# A nanobody against the helices and loops of SycN

A surface that mixes hydrocarbon with charge sets a binder a double problem: it must exclude water from the nonpolar patches while leaving the acidic groups beside them either solvated or hydrogen bonded. The type III secretion chaperone SycN, from a gammaproteobacterium, presented such a site, with phenylalanine, leucine and glycine lying among aspartates and glutamates.

Target sequence: MIEPGPDWWRAALADFGAGLGFADARAWTGDVLNLAVEEGKYLIDVERTGETVVLAVLRRAPVAEVEAKARLLLRATGFEHDHPFFLQAGLKGADVLVLAARVERAQSRGLFDALGLILGIYADMGL

Starting nanobody: QVQLQESGGGLVQAGGSLRLSCAASGITGPIATMAWYRQTPGKQRERIAIITFSGSPSYVDSVKGRFTISRDDAKNTMYLQMNSLIPEDTAVYYCNLLIIRRLNPDPFWGRGTQVTVSS

The two are predicted to dock like this:
């Protein structure tokens, strides 16, 4: 049996879904949301643990380019950028880039902002 | 179809100010981010300011405190107020929008506007 999430979490999911334009986002429940973009372009994972939310976007890169792309992600998330969310870059396996935002409860109404920032970073590197 | 029109570029003396505008038309979904980039010959294009859907701005260190990004959603227009200009700010400035439609990011670019700061 899935417990309903706290009110702040349900509000955060509703805002996120509204930003994405999904009419049925109010039906989203549980602590984990996985959204796959058709054609395998990227996967959006959203997970709440207590009062912390991690929004991650996973994107496959060609193996020949993955090291260079990972270095670009590290620069984009580095200390010289004043991002509104704490961003972390990573690599899963040989060729999956990961860019994640850590979103605390106080910022939870801004999940769509975090997604936009992450997707913008990928778009800058041609992804 | 989304179209972007930059304006406000030109020649200015060091220490002066300019305000760039980027007017968007044909918008078909929420604008996730709006950003300004600049590029000088022989260098990589650099994002210098970005503002989120909710209006949270951020900047690279080289312009922080001197430049201010803003958006006017009623006019679908983004602005860059550039103060205390120095010759190193000379570049072509591009506006950029990111629209997310059904989970797909869709970036749009302006054609650029020249800013020249004379000493």
């Amino acid at each position: 049996m899935i417990e309903p999430g706290p009110d702040w979490w349900r509000a955060a999911l509703a805002d996120f879904g509204a930003g994405l334009g999904f009419a049925d986002a109010r039906a989203w429940t549980g602590d984990v949301l996985n959204l796959a973009v058709e054609e395998g372009k990227y996967l959006i994972d959203v997970e709440r643990t207590g009062e912390t939310v991690v929004l991650a976007v996973l994107r496959r890169a060609p193996v020949a380019e993955v090291e260079a792309k990972a270095r670009l992600l590290l620069r984009a998330t580095g200390f010289e950028h004043d991002h509104p969310f704490f961003l972390q870059a990573g690599l899963k396996g040989a060729d999956v880039l990961v860019l994640a935002a850590r979103v605390e409860r106080a910022q939870s109404r801004g999940l769509f902002d975090a997604l936009g920032l992450i997707l913008g970073i990928y778009a800058d590197m041609g992804l | 179809q989304v179209q972007l029109q930059e304006s406000g570029g030109g020649l200015v003396q060091a220490g002066g100010s300019l305000r760039l505008s980027c007017a968007a038309s044909g918008i078909t979904g929420p604008i996730a981010t709006m950003a300004w980039y600049r590029q000088t010959p022989g260098k990589q294009r650099e994002r210098i300011a970005i503002i989120t859907f909710s209006g949270s701005p951020s900047y690279v260190d080289s312009v922080k405190g001197r430049f201010t990004i803003s958006r006017d959603d009623a006019k679908n227009t983004m602005y860059l107020q550039m103060n205390s200009l120095i010759p190193e700010d000379t570049a072509v400035y591009y506006c950029n929008l990111l629209i997310i439609r059904r989970l797909n990011p869709d970036p749009f670019w302006g054609r650029g506007t020249q800013v020249t700061v004379s000493s």

All statements about binding came from computed assessments of predicted structures, and neither was measured. Residues were numbered sequentially along each chain, without an antibody numbering scheme. Each design was made from, and compared with, the best one so far, called the working design.

In the starting model, all three of the nanobody's binding loops (CDR1, CDR2 and CDR3) met the target helix running from Phe112 to Asp124. CDR2 also reached the target loop around Asp82 and Pro84, while CDR3 extended toward the target's Leu20, Val37 and Tyr42.

## CDR2 and the helix at Asp113

Introduced into the starting nanobody, Phe53 to Tyr produced no net change in predicted binding. Both rings in this CDR2 position lay against the target's Phe112, and the backbone kept its hydrogen bond to the target's Asp113. The added hydroxyl found no evident partner, and Phe53 stayed.

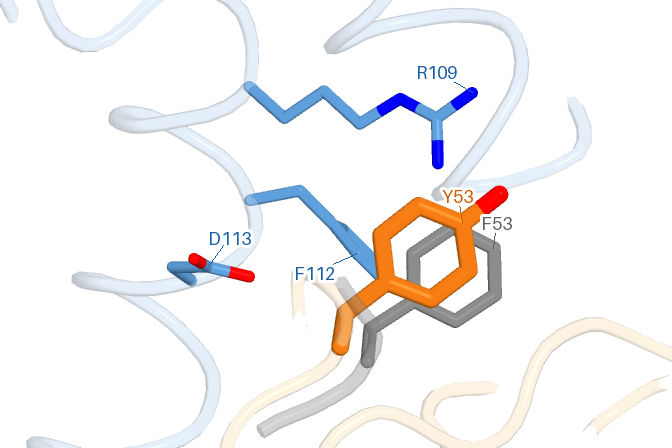
Phe53 to Tyr beside the target's Arg109, Phe112 and Asp113, with the old side chain gray, the new one orange and target residues blue. These views use one predicted model apiece and draw its polar contacts as dashes; some don't hold up in repeat predictions, and the text doesn't count them.

After Thr33 to Asn in CDR1, with Thr52 to Ile and Ser58 to Ile in CDR2, the binder was predicted to hold the target far more loosely than the working design did. Thr33 had covered the target's Gly116 and Leu117, Thr52 had hydrogen bonded to its Asp113, and Ser58 to the backbone of its Asp82. Isoleucine could make neither side-chain bond, a plausible cost, but the variant had no reliable placement and no single change could be blamed.

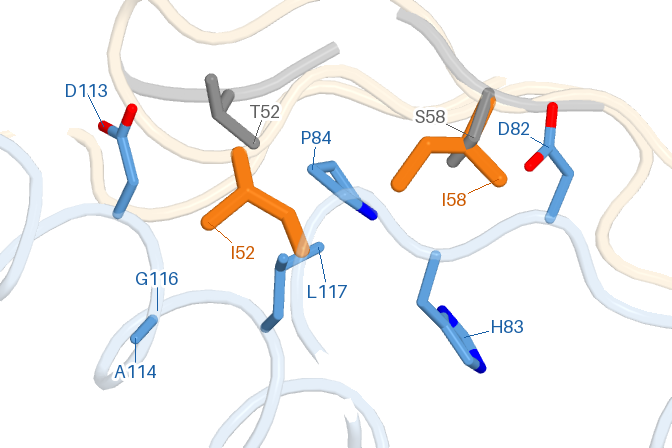
Ser58 to Ile and Thr52 to Ile, laid onto the earlier design's pose, near the target's Asp82, Pro84, Asp113 and Leu117.

The next design changed Ser54 to Glu, and predicted affinity worsened sharply. This CDR2 serine had hydrogen bonded to the target's Asp113 through both backbone and hydroxyl. No dependable arrangement emerged for the variant, but glutamate would have replaced a small donor with a second negative charge beside the aspartate, making repulsion a likely cause.

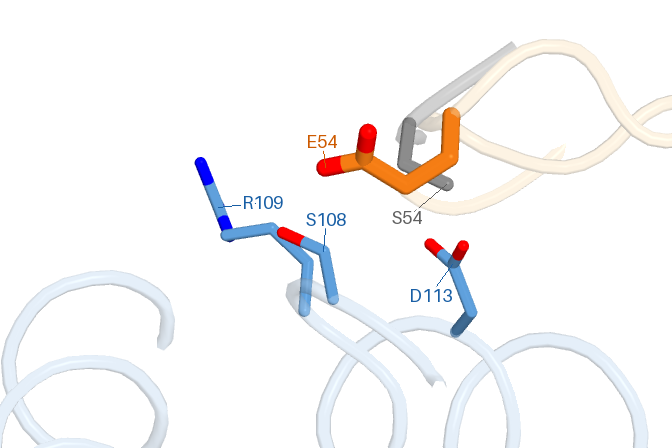
Ser54 to Glu beside the target's Ser108, Arg109 and Asp113.

By the model's account, Phe53 to Leu likely diminished binding. Leucine still touched the target's Phe112, kept the backbone bond to Asp113 and also reached Arg109. Elsewhere, the binder's Arg47 gained contacts with the target's Gly120 and Asp124, and Ser58 bonded to its His83, but Pro30 lost the target's Phe112 and Leu98 lost its Leu119. A flat ring at position 53 may have seated the binder better than a branched chain, and Phe53 again stayed.

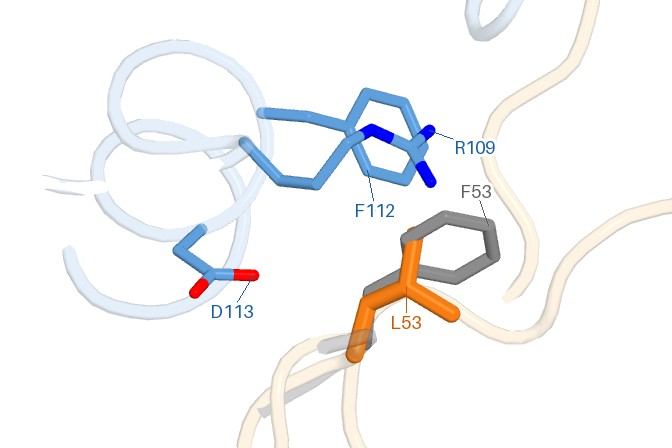
Phe53 to Leu with the target's Arg109, Phe112 and Asp113.

## The nonpolar contacts of CDR3 and the neighboring loops

Leu98 to Ile with Leu103 to Tyr, both in CDR3, appeared in the prediction to compromise binding severely. Leu98 had rested on the target's Gly116 and Leu119, and Leu103 among its Leu20, Phe22, Leu35 and Val37. Branching closer to the backbone at one site, or a bulky polar ring at the other, could have spoiled the fit, though the complex was too uncertain to show which.

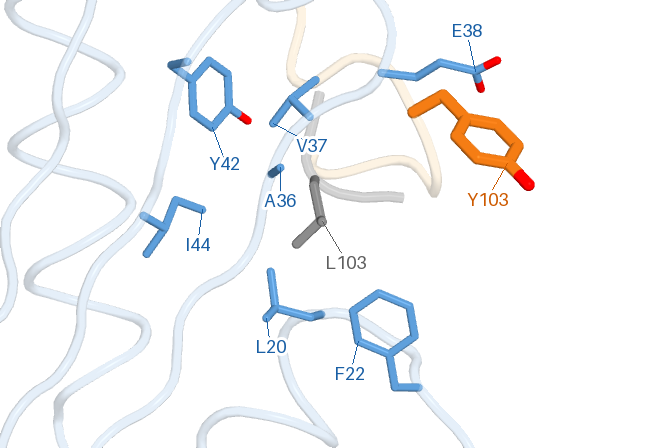
Leu103 to Tyr, laid onto the earlier design's pose, among the target's Leu20, Phe22, Val37 and Tyr42.

Introduced together, Pro30 to Ser in CDR1 and Ser56 to Leu in CDR2 produced a gain in predicted binding. Ser30 kept the contact with the target's Phe112 and added a hydrogen bond to the backbone of its Gly19, which proline could not donate. Leu56 extended the old contact with the target's Pro84 to Phe85, presumably burying more hydrocarbon. Either or both could have helped, and the pair was carried forward in the new working design.

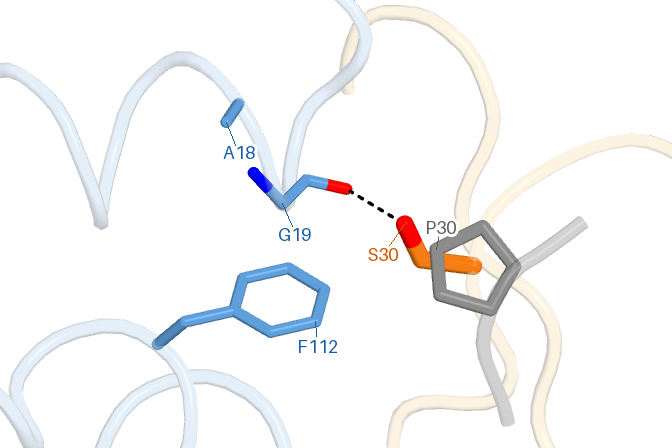
Pro30 to Ser beside the target's Ala18, Gly19 and Phe112.

After Ser30 to Pro, Leu98 to Asp and Leu103 to Thr, the binder's modelled hold was far looser than the working design's. Restoring proline removed the donor for the target's Gly19, aspartate put a charge where leucine had met its Leu119, and threonine offered less hydrocarbon to the patch around its Leu20 and Val37. Each was a possible liability, but no trustworthy structure was obtained.

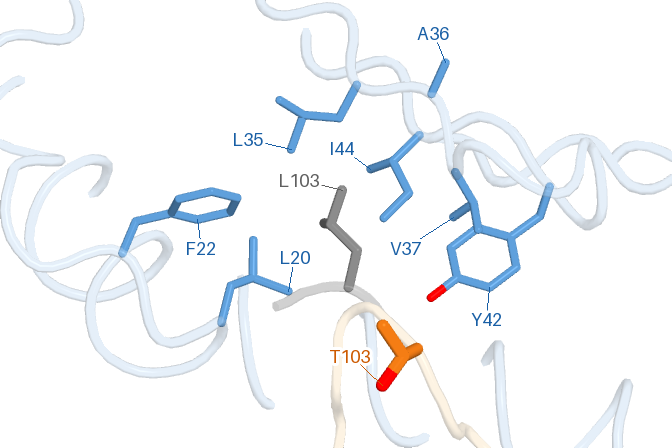
Leu103 to Thr, laid onto the earlier design's pose, near the target's Leu20, Phe22, Leu35 and Val37.

Another design combined Phe53 to Tyr with Leu56 to Lys, and expected affinity fell steeply. Tyr53 kept its backbone bond to the target's Asp113 but lay against Arg109 instead of Phe112, while Lys56 touched the target's Pro84 and lost Phe85. New contacts from the binder's Asp61 and Pro105 to the target's Glu80 and Glu38, respectively, did not compensate. Since Tyr53 alone had been neutral in the starting nanobody, suspicion fell on placing a charge over this nonpolar patch, although lysine was not tested separately.

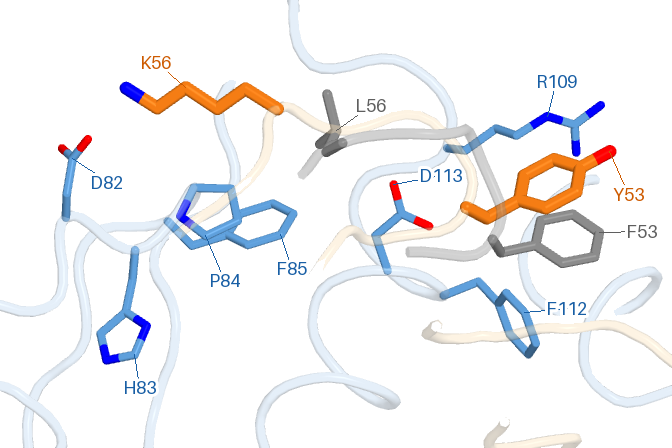
Leu56 to Lys and Phe53 to Tyr with the target's Pro84, Phe85, Arg109, Phe112 and Asp113.

According to the model, Phe53 to Ala, Leu98 to Lys and Leu103 to Phe together likely diminished binding by a wide margin. Ala53 retained only the backbone bond to the target's Asp113. Lys98 left the target's Leu119 for Gly120 and a salt bridge with Asp124, and Phe103 exchanged the target's Leu35 for Ile44 and Leu115. The whole binder shifted, gaining contacts at the target's His83 and Pro84 while its Ala32, Thr33 and Ile50 lost contacts on the helix. The new salt bridge evidently did not pay for the rearrangement.

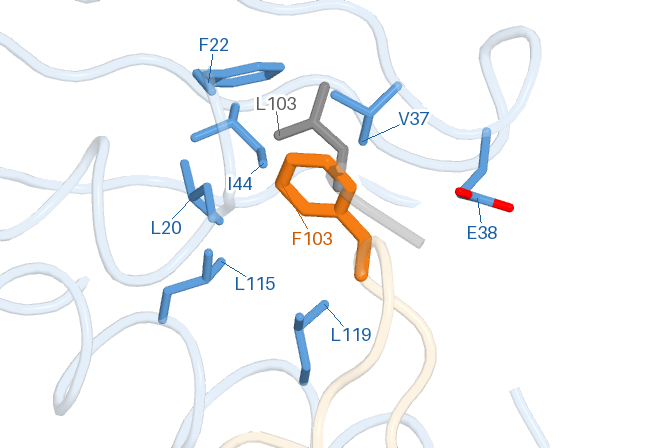
Leu103 to Phe among the target's Leu20, Phe22, Val37, Ile44 and Leu115.

Ser54 to Gln, Leu56 to Glu and Ile100 to Leu appeared, in the calculation, to compromise binding greatly, leaving no credible bound arrangement. Glutamine may have been too long to reproduce the serine's bond to the target's Asp113, and glutamate would have brought charge to its Pro84 and Phe85. Ile100, in CDR3, had touched the target's Phe112 and Leu119; the effect of reshaping it could not be separated from the rest.

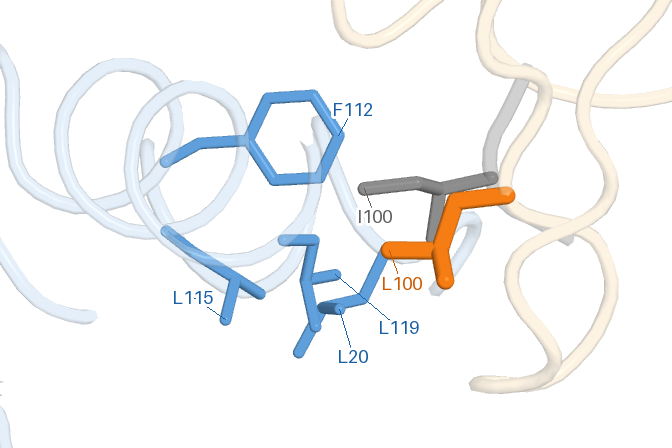
Ile100 to Leu near the target's Leu20, Phe112, Leu115 and Leu119.

Introduced into the working design, Phe53 to Tyr with the CDR3 changes Arg101 to Pro and Pro105 to Val produced a large loss in predicted binding. Tyr53 kept the phenylalanine's contacts, and Pro101 only grazed the target's Leu20, where arginine had had no steady partner. Val105, however, lay on the target's Phe22 and Leu35, whereas proline had met Tyr42 and Leu119, and the binder shifted. Because proline restricts the backbone, adding one and removing another may have reshaped the loop.

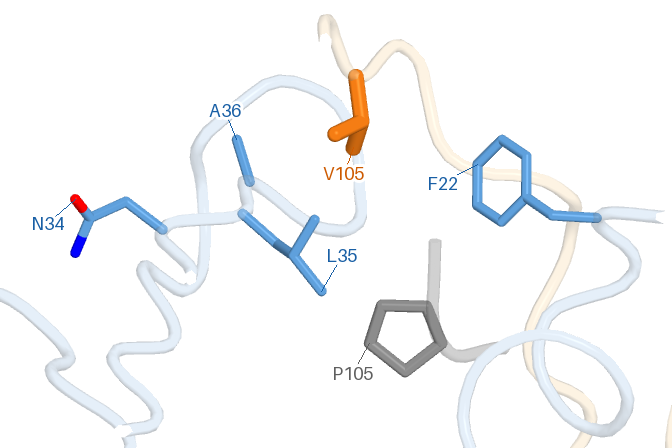
Pro105 to Val, with the old binder laid onto the new pose, beside the target's Phe22, Asn34, Leu35 and Ala36.

After Leu98 to Lys and Arg102 to Met, the binder was expected to hold on far more loosely, and its position could not be established. Arg102, in CDR3, had only brushed the target's Leu20, whereas Leu98 had lain against its Leu119. Losing that nonpolar contact was the more obvious explanation, though an unproven one.

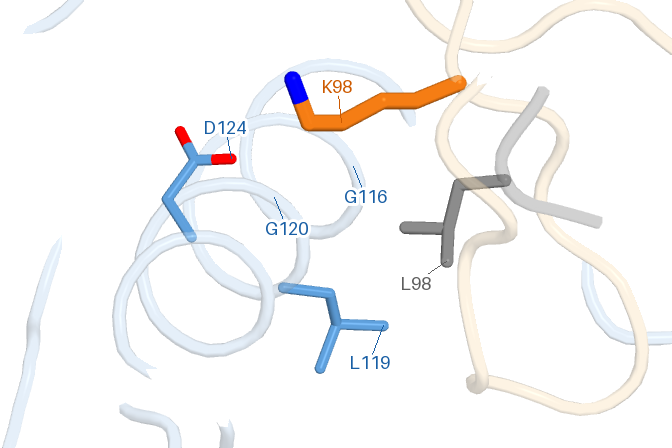
Leu98 to Lys near the target's Gly116, Leu119, Gly120 and Asp124.

## The helix face and the edge at Glu38

One design paired Ala32 to Leu in CDR1 with Thr52 to His, and computed affinity worsened greatly. Ala32 had sat against the target's Phe112, and Thr52 had bonded to its Asp113 while touching Leu117. Both replacements were larger, so crowding against the helix was plausible, but the model offered no firm placement to confirm it.

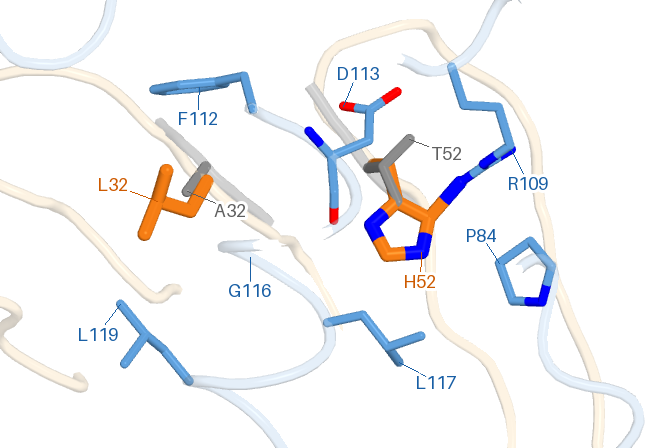
Thr52 to His and Ala32 to Leu near the target's Phe112, Asp113, Gly116 and Leu117.

Judging from the model, Asn104 to Arg likely had no effect on binding. This CDR3 asparagine had scarcely met the target's Val37. Arginine lay against its Glu38, but no salt bridge appeared despite the opposite charges, and the working design kept Asn104.

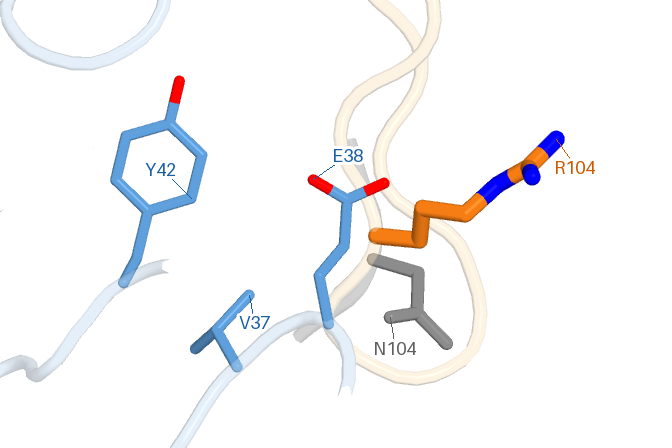
Asn104 to Arg beside the target's Val37, Glu38 and Tyr42.

Leu98 to Tyr, on its own, appeared to compromise predicted binding heavily. Tyrosine kept the contact with the target's Leu119 and added Gly120 and Ala123, so the contacts alone did not explain the loss. With isoleucine, aspartate and lysine also present only in poorer designs, the position seemed to favor leucine's particular shape and nonpolar character.

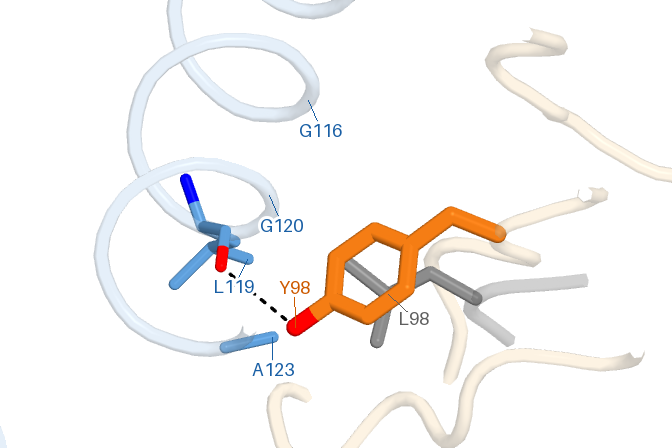
Leu98 to Tyr against the target's Gly116, Leu119, Gly120 and Ala123.

Introduced as a set, Thr33 to Leu, Phe53 to His and Ser58 to Gly produced a gain in predicted binding. Thr33 had by then touched only the target's Gly116; leucine covered both Gly116 and Leu117, suiting a patch where glycine left room for hydrocarbon. His53 preserved a ring against the target's Phe112 and the backbone bond to Asp113.

Gly58 gave up the serine's hydrogen bond to the target's Asp82, but the binder's Tyr59 and Asp61 formed backbone-to-backbone bonds with Asp82 and Glu80, respectively. Removing the side chain may have let the chains approach. The binder's Ile50 also gained the target's Pro84, while Thr52 lost its Leu117. No change could be credited alone, and all three entered the working design.

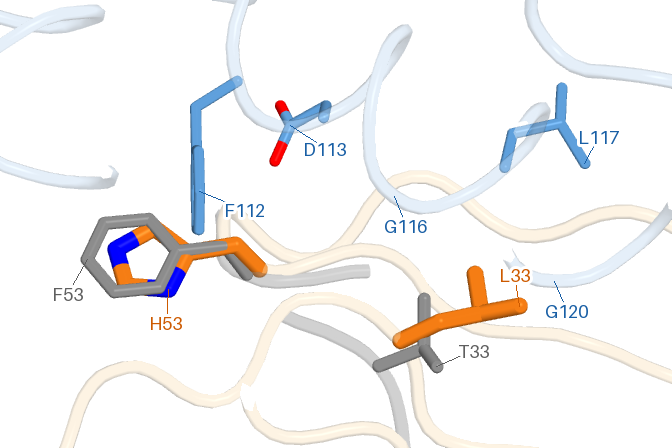
Thr33 to Leu and Phe53 to His with the target's Phe112, Asp113, Gly116 and Leu117.

After Asn104 to Arg was made in this new background, the binder was predicted to hold the target more tightly than the working design did. Both side chains made only glancing contact with the target's Glu38, so the contacts left the gain unexplained. Longer-range attraction to the glutamate was possible, but the same change had been neutral earlier, so any benefit seemed to depend on context. Arg104 was kept.

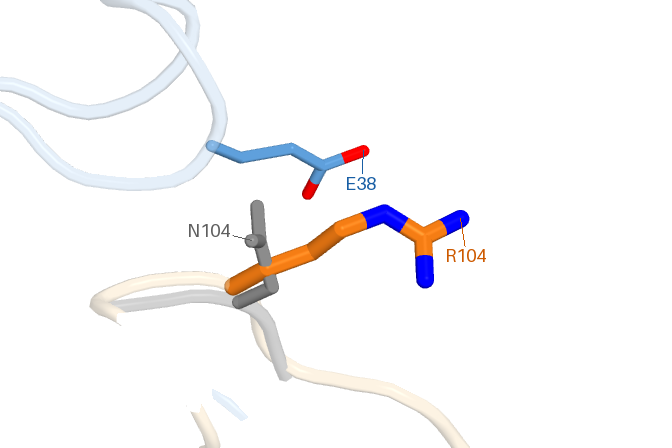
Asn104 to Arg beside the target's Glu38.

## What the SycN surface asked of a binder

That design was the best overall, with a confidently modelled interface and far better predicted binding than the start. It carried Pro30 to Ser, Thr33 to Leu, Phe53 to His, Ser56 to Leu, Ser58 to Gly and Asn104 to Arg.

Final nanobody: QVQLQESGGGLVQAGGSLRLSCAASGITGSIALMAWYRQTPGKQRERIAIITHSGLPGYVDSVKGRFTISRDDAKNTMYLQMNSLIPEDTAVYYCNLLIIRRLRPDPFWGRGTQVTVSS

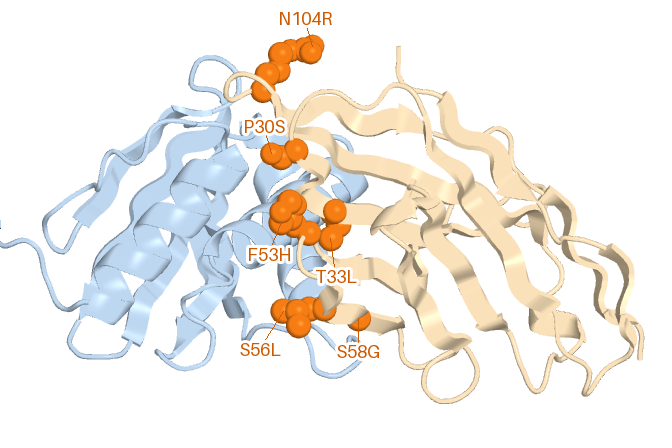
The whole final complex, with the target pale blue, the binder pale orange and side chains that differ from the start as orange spheres.

The predictions favored close nonpolar coverage of the helix: the binder's Ala32, Ile100 and a ring at position 53 against the target's Phe112, Leu33 over its Gly116 and Leu117, and Leu98 on its Leu119. On the flanks, they favored Leu56 on the target's Pro84 and Phe85, and Leu103 and Pro105 around its Val37.

The favored polar partners were mostly small: the binder's Thr52 and Ser54 at the target's Asp113, Ser30 at its Gly19, and Gly58 beside backbone bonds to its Glu80 and Asp82. Framework residues Tyr37 and Lys64, never varied, paired with the target's Asp124 and Asp82, respectively, and Arg104 helped in one background only.

The clearest things to avoid, each tested alone, were glutamate at binder position 54, tyrosine at 98 and, less severely, leucine at 53. Evidence from combined changes also argued against charge at 56 or 98, bulk at 32 or 52, replacing Leu103 and moving the prolines of CDR3. Across these predictions, matching shape and polarity counted for more than adding contacts.